# Mutating a nanobody against acylphosphatase

Our target is acylphosphatase from Pseudothermotoga lettingae: MQALFIKISGRVHGVGFRYFTYKLANKMKIKGYVRNAEDGSVEIHAEAPEEILVEFLKAVSIGPPMATVISVKYERVAGQNFTSFDIVP

Here is our starting nanobody, numbered straight along the chain: QWQLVESGGGLVQAGGSLRLSCTASGFIFRITIIGWYRQTAGNEREWVALIDGDGTPYYADSVKGRFTISRDNAKNTVYLQMNSLKPEDTAVYYCTALSVNPSRGEMRRYWGQGTPVTVSS

Folding the sequences together gives this model.
């Protein structure tokens, strides 16, 4: 079990990104959260086996059709033992 | 220095076909997600088709079954075969690459110059 924090920049607010991420994470059984940050980015905390997180990172780097992802920063972080994946403020 | 060199755009009648190509240099091709966005006048760019380093393709719903993306790693080239073209496919098509920055833990998107595609009715 690993945890990633992912920060996605670009045209990523108001394009269905959080809902896209929520559906994807639940399909892949990933725990954590997604939120819109004040600086215009989308922030994701994701807990899953490493192989699953690699595929998740690829998919969120593409994003939904109306999104334009310009930059993706990611780093390993401490797990928080989330039991669900949710959209949060 | 990186480059994305596009070709294959033009004018075609509805129902026709075009093949776009994009040759990428200055990227580690096998770990780079490459593909196409398109943009119509007055609108934001939207992705159309993308292919990852493993050869897994991704399509927008509006083009599934009509467009096919492929990559030739030996030639560092990605192709978009566009069949059954419709007037609403008219746009500037941009080759794009999302590639690892030499600094670990970051990916950045790069753009080609764009190639116009016009589908007449």
């Amino acid at each position: 079990m690993q945890a990633l924090f992912i920060k996605i920049s670009g045209r990523v607010h108001g394009v269905g990104f959080r809902y896209f991420t929520y559906k994807l994470a639940n399909k892949m059984k990933i725990k954590g959260y997604v939120r819109n940050a004040e600086d215009g980015s989308v922030e994701i905390h994701a807990e899953a086996p490493e192989e699953i997180l690699v595929e998740f990172l690829k998919a969120v780097s593409i994003g939904p059709p109306m999104a334009t992802v310009i930059s993706v920063k990611y780093e390993r972080v401490a797990g928080q033992n989330f039991t669900s994946f949710d959209i949060v403020p | 220095q990186w480059q994305l060199v596009e070709s294959g755009g033009g004018l075609v009648q509805a129902g026709g076909s075009l093949r776009l190509s994009c040759t990428a240099s200055g990227f580690i091709f096998r770990i780079t997600i490459i593909g196409w966005y398109r943009q119509t006048a007055g609108n934001e760019r939207e992705w159309v088709a993308l292919i990852d380093g493993d050869g897994t393709p991704y399509y927008a719903d509006s083009v599934k079954g009509r467009f096919t993306i492929s990559r030739d790693n030996a030639k560092n080239t990605v192709y978009l075969q566009m069949n059954s073209l419709k007037p609403e496919d008219t746009a500037v098509y941009y080759c794009t690459a999302l590639s690892v920055n030499p600094s670990r833990g970051e990916m950045r998107r790069y753009w080609g110059q764009g190639t116009p595609v016009t589908v007449s009715s």

Every structure and binding outcome we discuss is predicted by computer, and none is measured.

## Round 1: L50→D/E106→D

We begin with two nanobody mutations, L50→D in CDR2 and E106→D in CDR3. The starting design cannot be placed reliably on the target, so we can't say what either residue touches. Predicted binding is reduced. The variant's placement is also uncertain, leaving no contacts to explain the result, and the starting design remains the current lead.

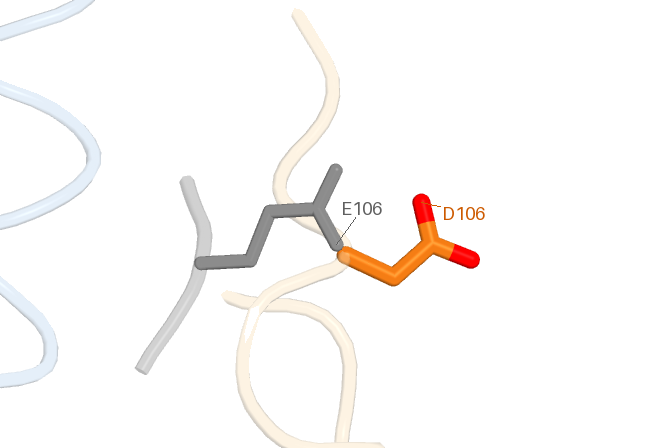
E106→D, with the old binder laid onto the new pose, shows the old side chain in gray and the new in orange; target residues, blue elsewhere, are too distant to draw. Dashes in these pictures mark polar contacts in a single prediction; the description keeps to bonds found in a majority of the models.

## Round 2: D54→L

Next, D54→L replaces a CDR2 aspartate, whose contacts are likewise unknown, with a hydrophobic side chain. This is expected to help, and it gives us a new lead. We now have a pose to inspect, in which L54 only grazes target K58. So light a contact explains little; removing the aspartate may matter as much as adding the leucine.

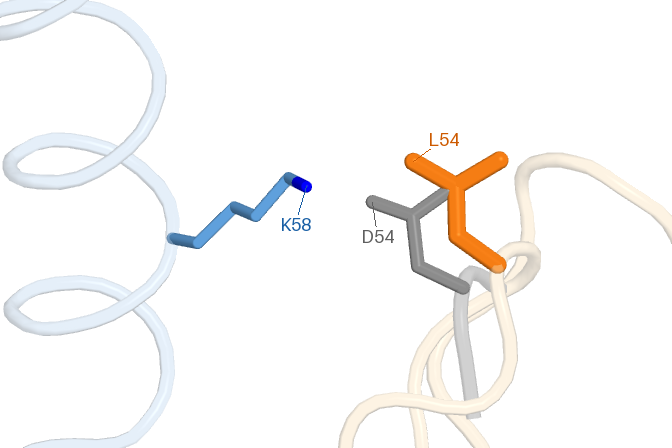
D54→L is shown beside target K58.

## Round 3: G105→M

In CDR3, G105 makes a backbone-to-backbone hydrogen bond with Y74, on a strand of the target. G105→M gives it a long, flexible side chain. Predicted binding is improved, and we keep the mutation. M105 retains the hydrogen bond and also lies against target Y74 and E75, so the gain plausibly comes from covering more of the strand.

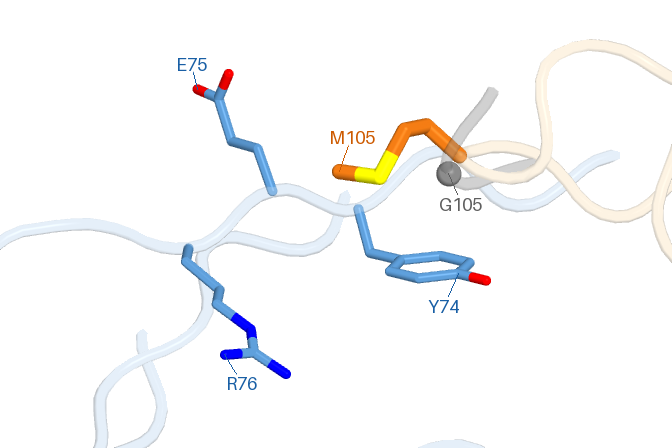
G105→M appears with target Y74, E75 and R76.

## Round 4: I28→N

Over in CDR1, I28 has no lasting contact with the target, and I28→N makes the position polar. The mutation improves predicted binding and joins the current lead. N28 finds no steady partner either, but the nanobody's framework residue W47 gains a hydrogen bond to the backbone of target P64. The effect may be indirect, through how the nanobody sits.

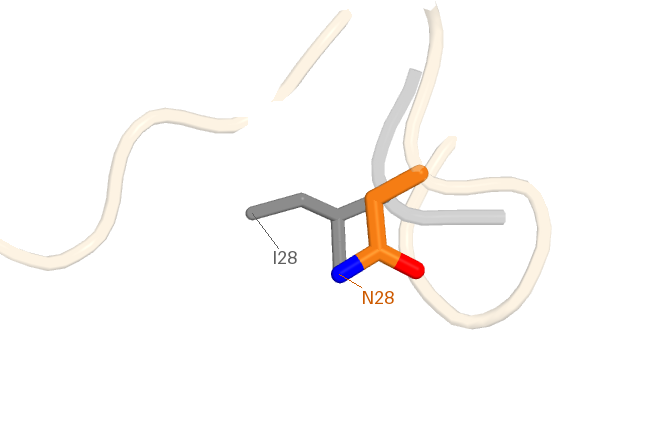
I28→N is shown with no target residue near enough to draw.

## Round 5: M105→G

M105→G removes the side chain that rests on target Y74 and E75. Predicted binding is sharply reduced, so methionine stays. Notice that glycine still makes the backbone hydrogen bond with Y74, while the packing disappears. Together with round 3, this suggests that the side chain makes a contribution of its own.

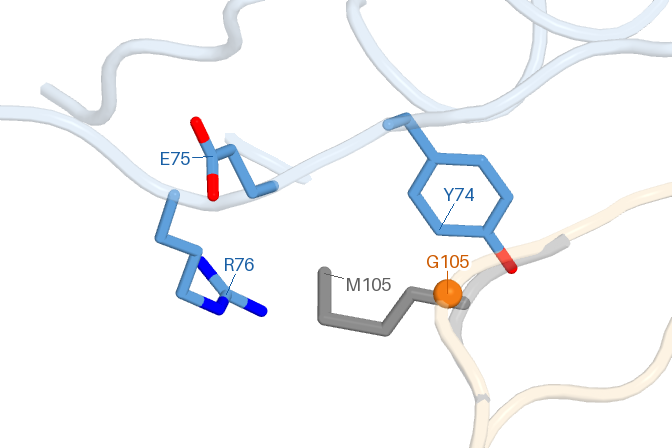
M105→G is seen against target Y74, E75 and R76.

## Round 6: E106→V

One position along, E106 lies against target K73. E106→V exchanges it for a short, branched, uncharged residue. This is expected to hurt a great deal, and we keep glutamate. Valine still touches K73, so contact alone seems insufficient. Glutamate's reach and negative charge probably suit the lysine, although the model shows no salt bridge between them.

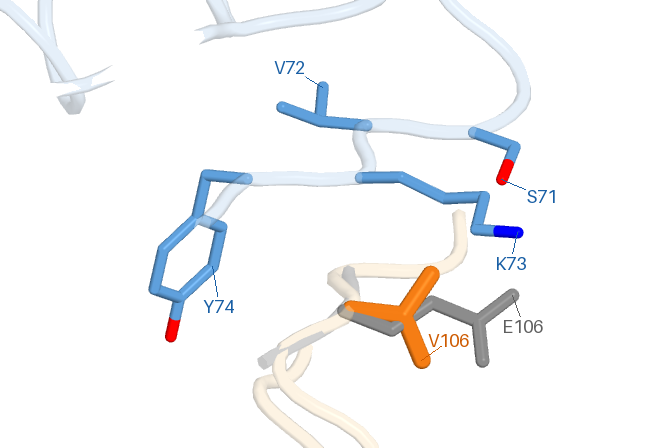
E106→V is drawn with target S71, V72, K73 and Y74.

## Round 7: Y58→D

Y58, in CDR2, rests on I62 in a target helix. With Y58→D, a broad aromatic side chain becomes a small acid. Predicted binding is greatly reduced, and the current lead stands. The variant has no dependable pose, so we can only infer that a charged group is a poor substitute for a ring beside isoleucine.

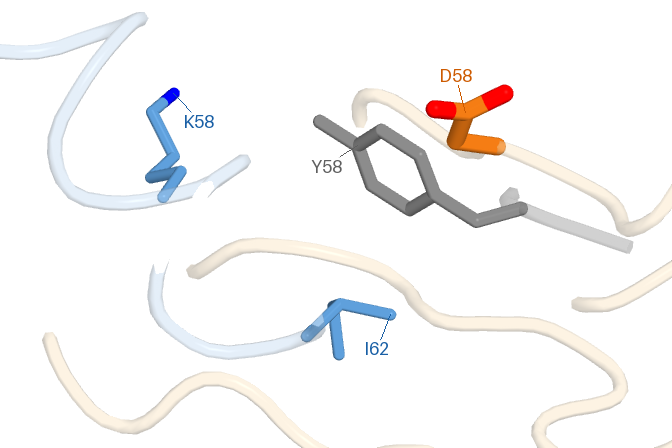
Y58→D is shown near target K58 and I62.

## Round 8: R109→L

Now take R109→L in CDR3. The arginine contacts target V69 and I70, hydrogen-bonds to the backbone of V69, and pairs its own backbone with that of I70. The mutation is expected to hurt badly, so we leave it behind. The nanobody can no longer be placed with confidence. Perhaps leucine's hydrophobic surface cannot replace arginine's length and polar tip.

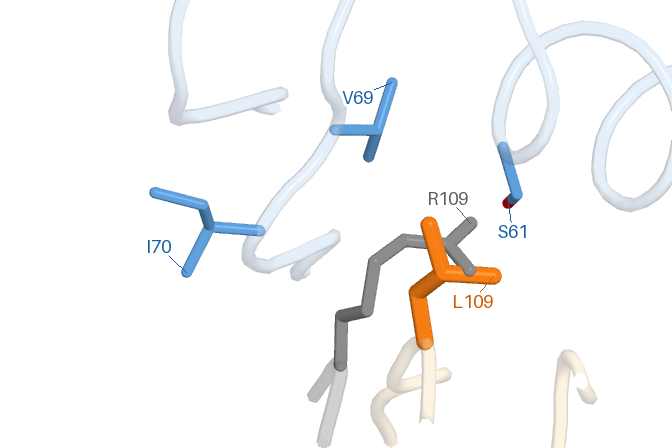
R109→L appears alongside target S61, V69 and I70.

## Round 9: D52→S

D52 in CDR2 forms a salt bridge with target K58. D52→S keeps the position small and polar but removes its charge. We see a large reduction in predicted binding, and aspartate stays. Serine makes no consistent contact with the target, which points to the lost charge pair as the likely cause.

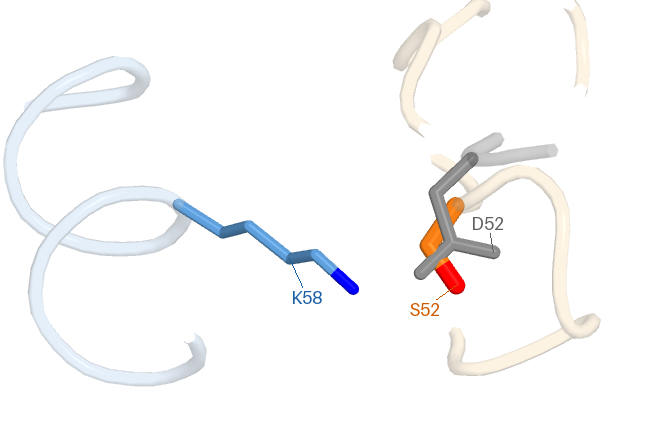
D52→S is pictured with target K58.

## Round 10: V100→P/M105→G

Here we have two CDR3 mutations, V100→P/M105→G. V100 just brushes target Y74, while M105 lies against Y74 and E75 and bonds to the Y74 backbone. Predicted binding is reduced, and the pair is set aside.

P100 has no steady contact, G105 keeps only the backbone bond, and nanobody M107 picks up target S61. Losing methionine could account for the drop, given round 5, but this round does not test proline alone.

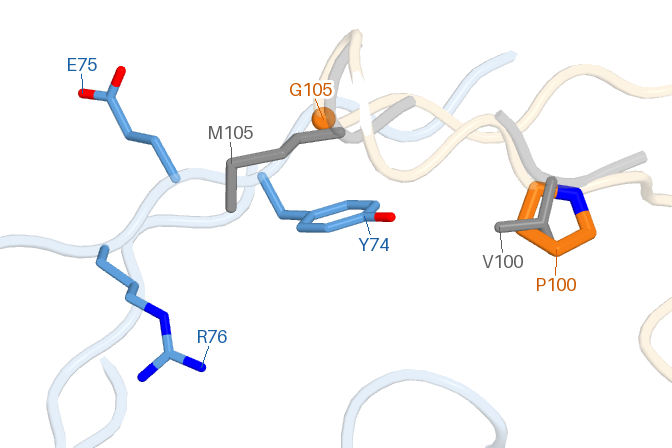
V100→P/M105→G is shown with target Y74, E75 and R76.

## Round 11: T32→S/S99→V

T32→S/S99→V trims a methyl group in CDR1 and makes a CDR3 position hydrophobic. Neither old residue touches the target consistently. Together they are expected to help, and both enter the current lead.

The new residues have no steady target contact either, but nanobody D52 now packs against its salt-bridge partner, target K58. The loops may be better supported, though we cannot tell which mutation deserves the credit.

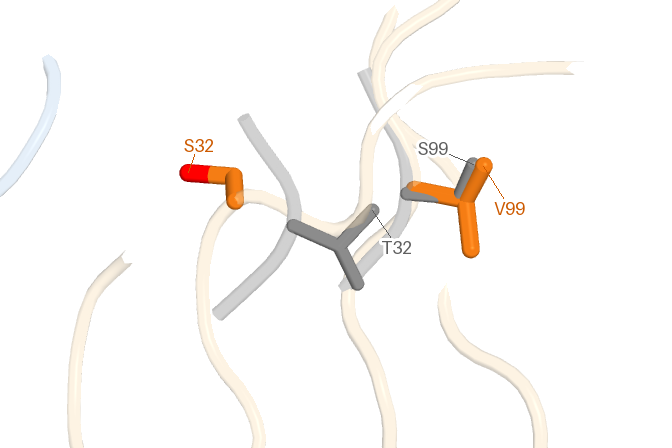
T32→S/S99→V is shown without target residues, none being close enough.

## Round 12: V100→P

What about V100→P by itself? The valine makes only glancing contact with target Y74. Predicted binding is improved, and proline is carried forward.

P100 has no lasting target contact. Elsewhere, nanobody A60 settles against target P65, while nanobody M107 loses its packing on target Y74. Proline restricts the backbone and might favor a useful CDR3 shape, but the contacts do not settle the matter.

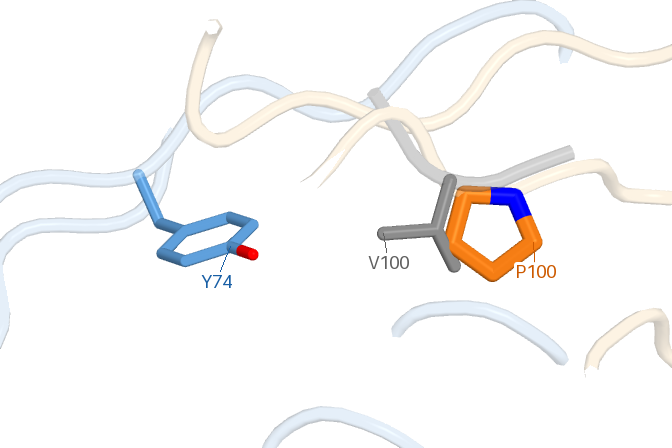
V100→P is seen beside target Y74.

## Round 13: V99→D

V99→D puts a charge at a CDR3 position with no regular partner on the target. This is expected to hurt, so we retain valine. D99 has no such partner either; nanobody R109 gains packing on target V69, and nanobody A60 loses target P65. Possibly the charge unsettles the loop's own packing, shifting contacts at a distance.

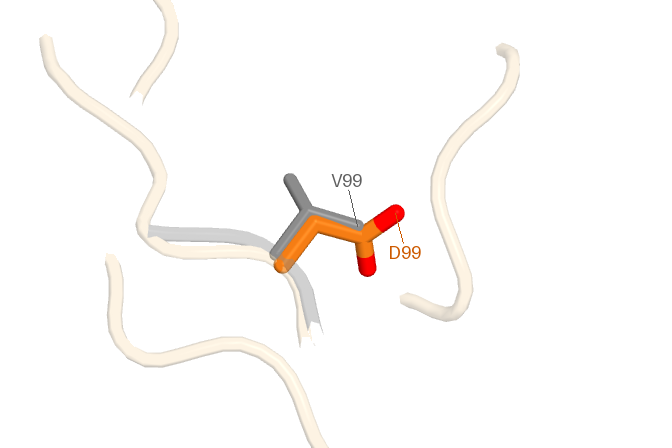
V99→D is pictured with no target residue in drawing range.

## Round 14: L98→I

L98, also in CDR3, sits against target S61. L98→I keeps the size and moves the branch closer to the backbone. Predicted binding is strongly reduced, and leucine stays.

I98 touches both target S61 and I62, and nanobody R109 gains a hydrogen bond to the S61 backbone. But in the framework, Y37 loses target T68, E46 loses target M66, and W47 loses its hydrogen bond to the backbone of target G63. The new shape seems to gain local contact at the expense of the wider fit.

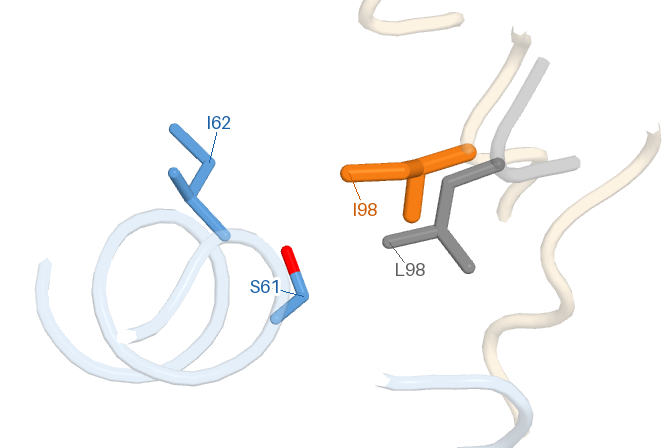
L98→I appears with target S61 and I62.

## Round 15: I33→L

I33→L makes the opposite exchange in CDR1, where isoleucine lies against target K58 and I62. The mutation is expected to hurt severely, and we do not keep it.

L33 holds on to I62 alone. Nanobody M107 regains target Y74, but D52 stops packing on target K58, and W47 loses both its packing on target P64 and its backbone bond with target P65. Again, branching appears to influence how the whole nanobody seats.

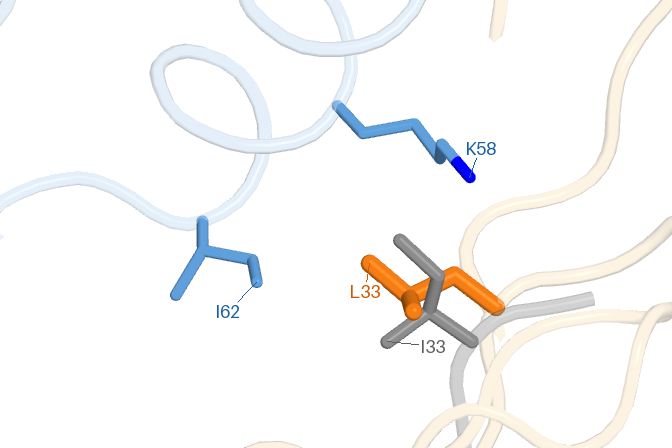
I33→L is drawn next to target K58 and I62.

## Round 16: Y58→N

We return to the tyrosine resting on target I62, this time with the neutral replacement Y58→N. Predicted binding is much reduced, leaving the current lead in place.

Asparagine scarcely reaches I62, and packing is also lost between nanobody D52 and target K58, and between nanobody A60 and target P65. Since both aspartate and asparagine fare poorly, the missing ring is a likelier explanation than charge alone.

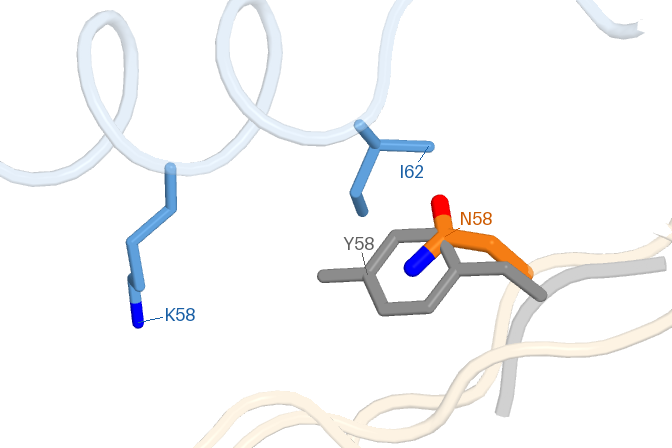
Y58→N is shown with target K58 and I62.

## Round 17: M105→I/R108→F

M105→I/R108→F alters two CDR3 residues. M105 covers target Y74 and E75, while R108 lightly touches target I70 and S71. The combination is expected to hurt considerably, and neither mutation is kept.

I105 preserves the backbone bond with Y74 but loses the packing, and F108 rests on S71. Nanobody R104 gains a hydrogen bond to Y74, and nanobody M107 packs there too. Meanwhile, nanobody I33, E46 and W47 lose their packing on target I62, M66 and P64, respectively. Either mutation, or both, could be responsible.

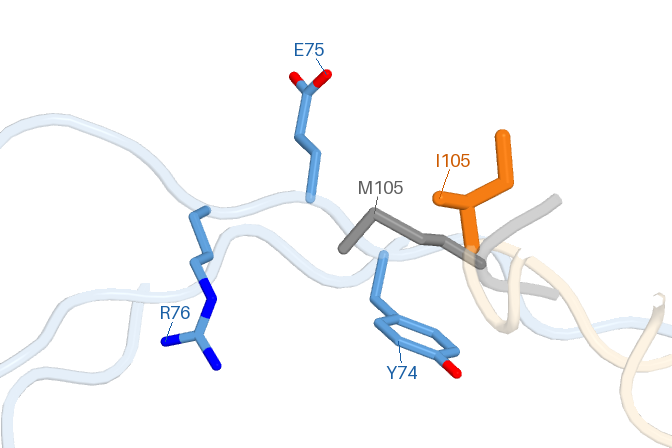
M105→I is seen with target Y74, E75 and R76.

## Round 18: D52→N

In the current lead, D52 both packs against target K58 and forms a salt bridge with it. D52→N offers nearly the same shape without the charge. The reduction in predicted binding is large, so we keep aspartate.

N52 has no stable target contact, although nanobody R109 gains packing on target V69. With serine and asparagine giving the same answer, the negative charge looks like the important feature.

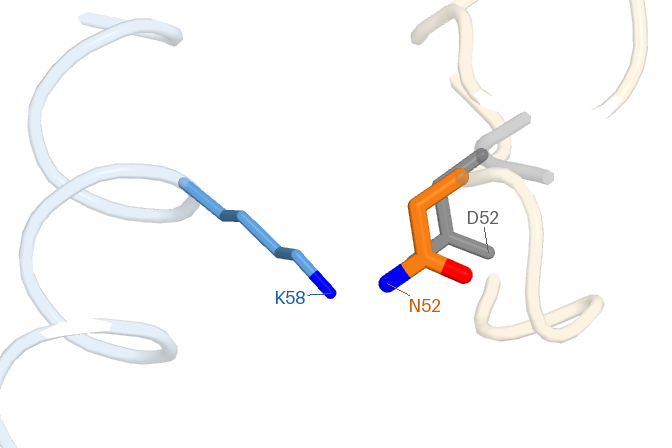
D52→N appears beside target K58.

## Round 19: R109→I

R109→I replaces the arginine that hydrogen-bonds to the backbones of target V69 and I70 and lies against I70. Predicted binding is heavily reduced, and arginine stays.

Isoleucine packs against both target residues but makes neither hydrogen bond. Nanobody Y37 loses target T68, and nanobody D52 loses its packing on target K58 while coming near the like-charged target E55. As with leucine, hydrophobic bulk seems unable to stand in for the hydrogen bonds.

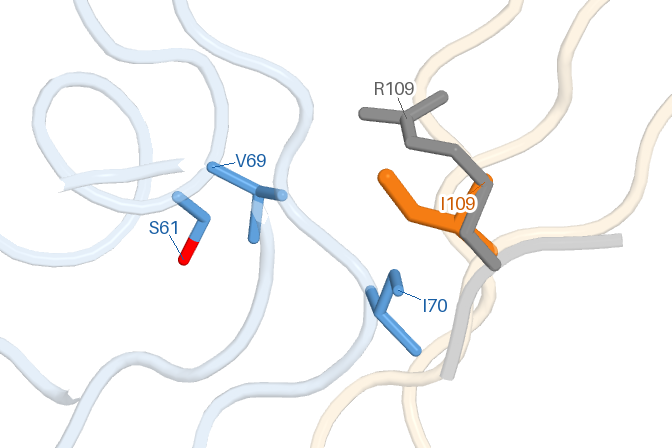
R109→I is pictured with target S61, V69 and I70.

## I28→N/T32→S/D54→L/S99→V/V100→P/G105→M

The best design of the series is the lead from round 12: QWQLVESGGGLVQAGGSLRLSCTASGFNFRISIIGWYRQTAGNEREWVALIDGLGTPYYADSVKGRFTISRDNAKNTVYLQMNSLKPEDTAVYYCTALVPNPSRMEMRRYWGQGTPVTVSS

Its predicted binding is greatly improved over the starting design, and its interface is modelled with confidence.

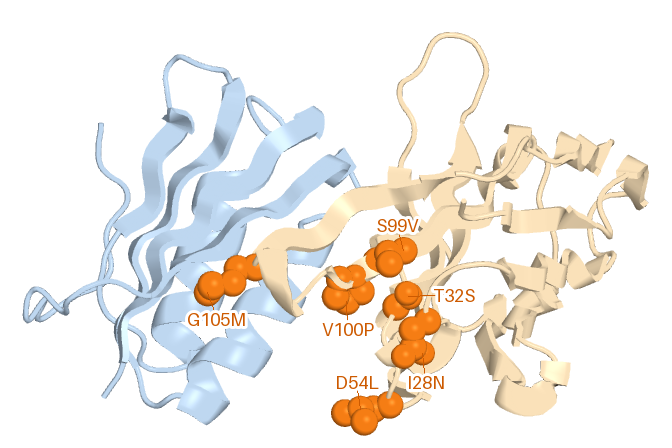
The whole final complex shows the target in pale blue and the nanobody in pale orange, with side chains that differ from the start as orange spheres.

So what does this target want from a binder? Along its strand from V69 to E75, the predictions favor a CDR3 that pairs backbone to backbone through M105, M107 and R109. They favor long side chains on that stretch: methionine at 105 over target Y74 and E75, glutamate at 106 beside target K73, and arginine at 109 bonding to the backbone of target V69.

At the target's helix, they favor a negative charge at binder position 52 for target K58, an aromatic ring at 58 for target I62, and closely matched shapes in the binder's I33 and L98. The framework contributes too, with W47 on the target's G63 to P65 loop, Y37 on target A67 and T68, and E44 paired with target R11, although no round varies these positions.

Away from steady contact, the predictions prefer the binder's N28, L54 and P100, and S32 together with V99. They disfavor aspartate at 99, a neutral residue at 52, small polar residues at 58, glycine at 105, and branched hydrophobic residues at 106 or 109. Even exchanging leucine and isoleucine, at 33 or 98, is expected to hurt badly.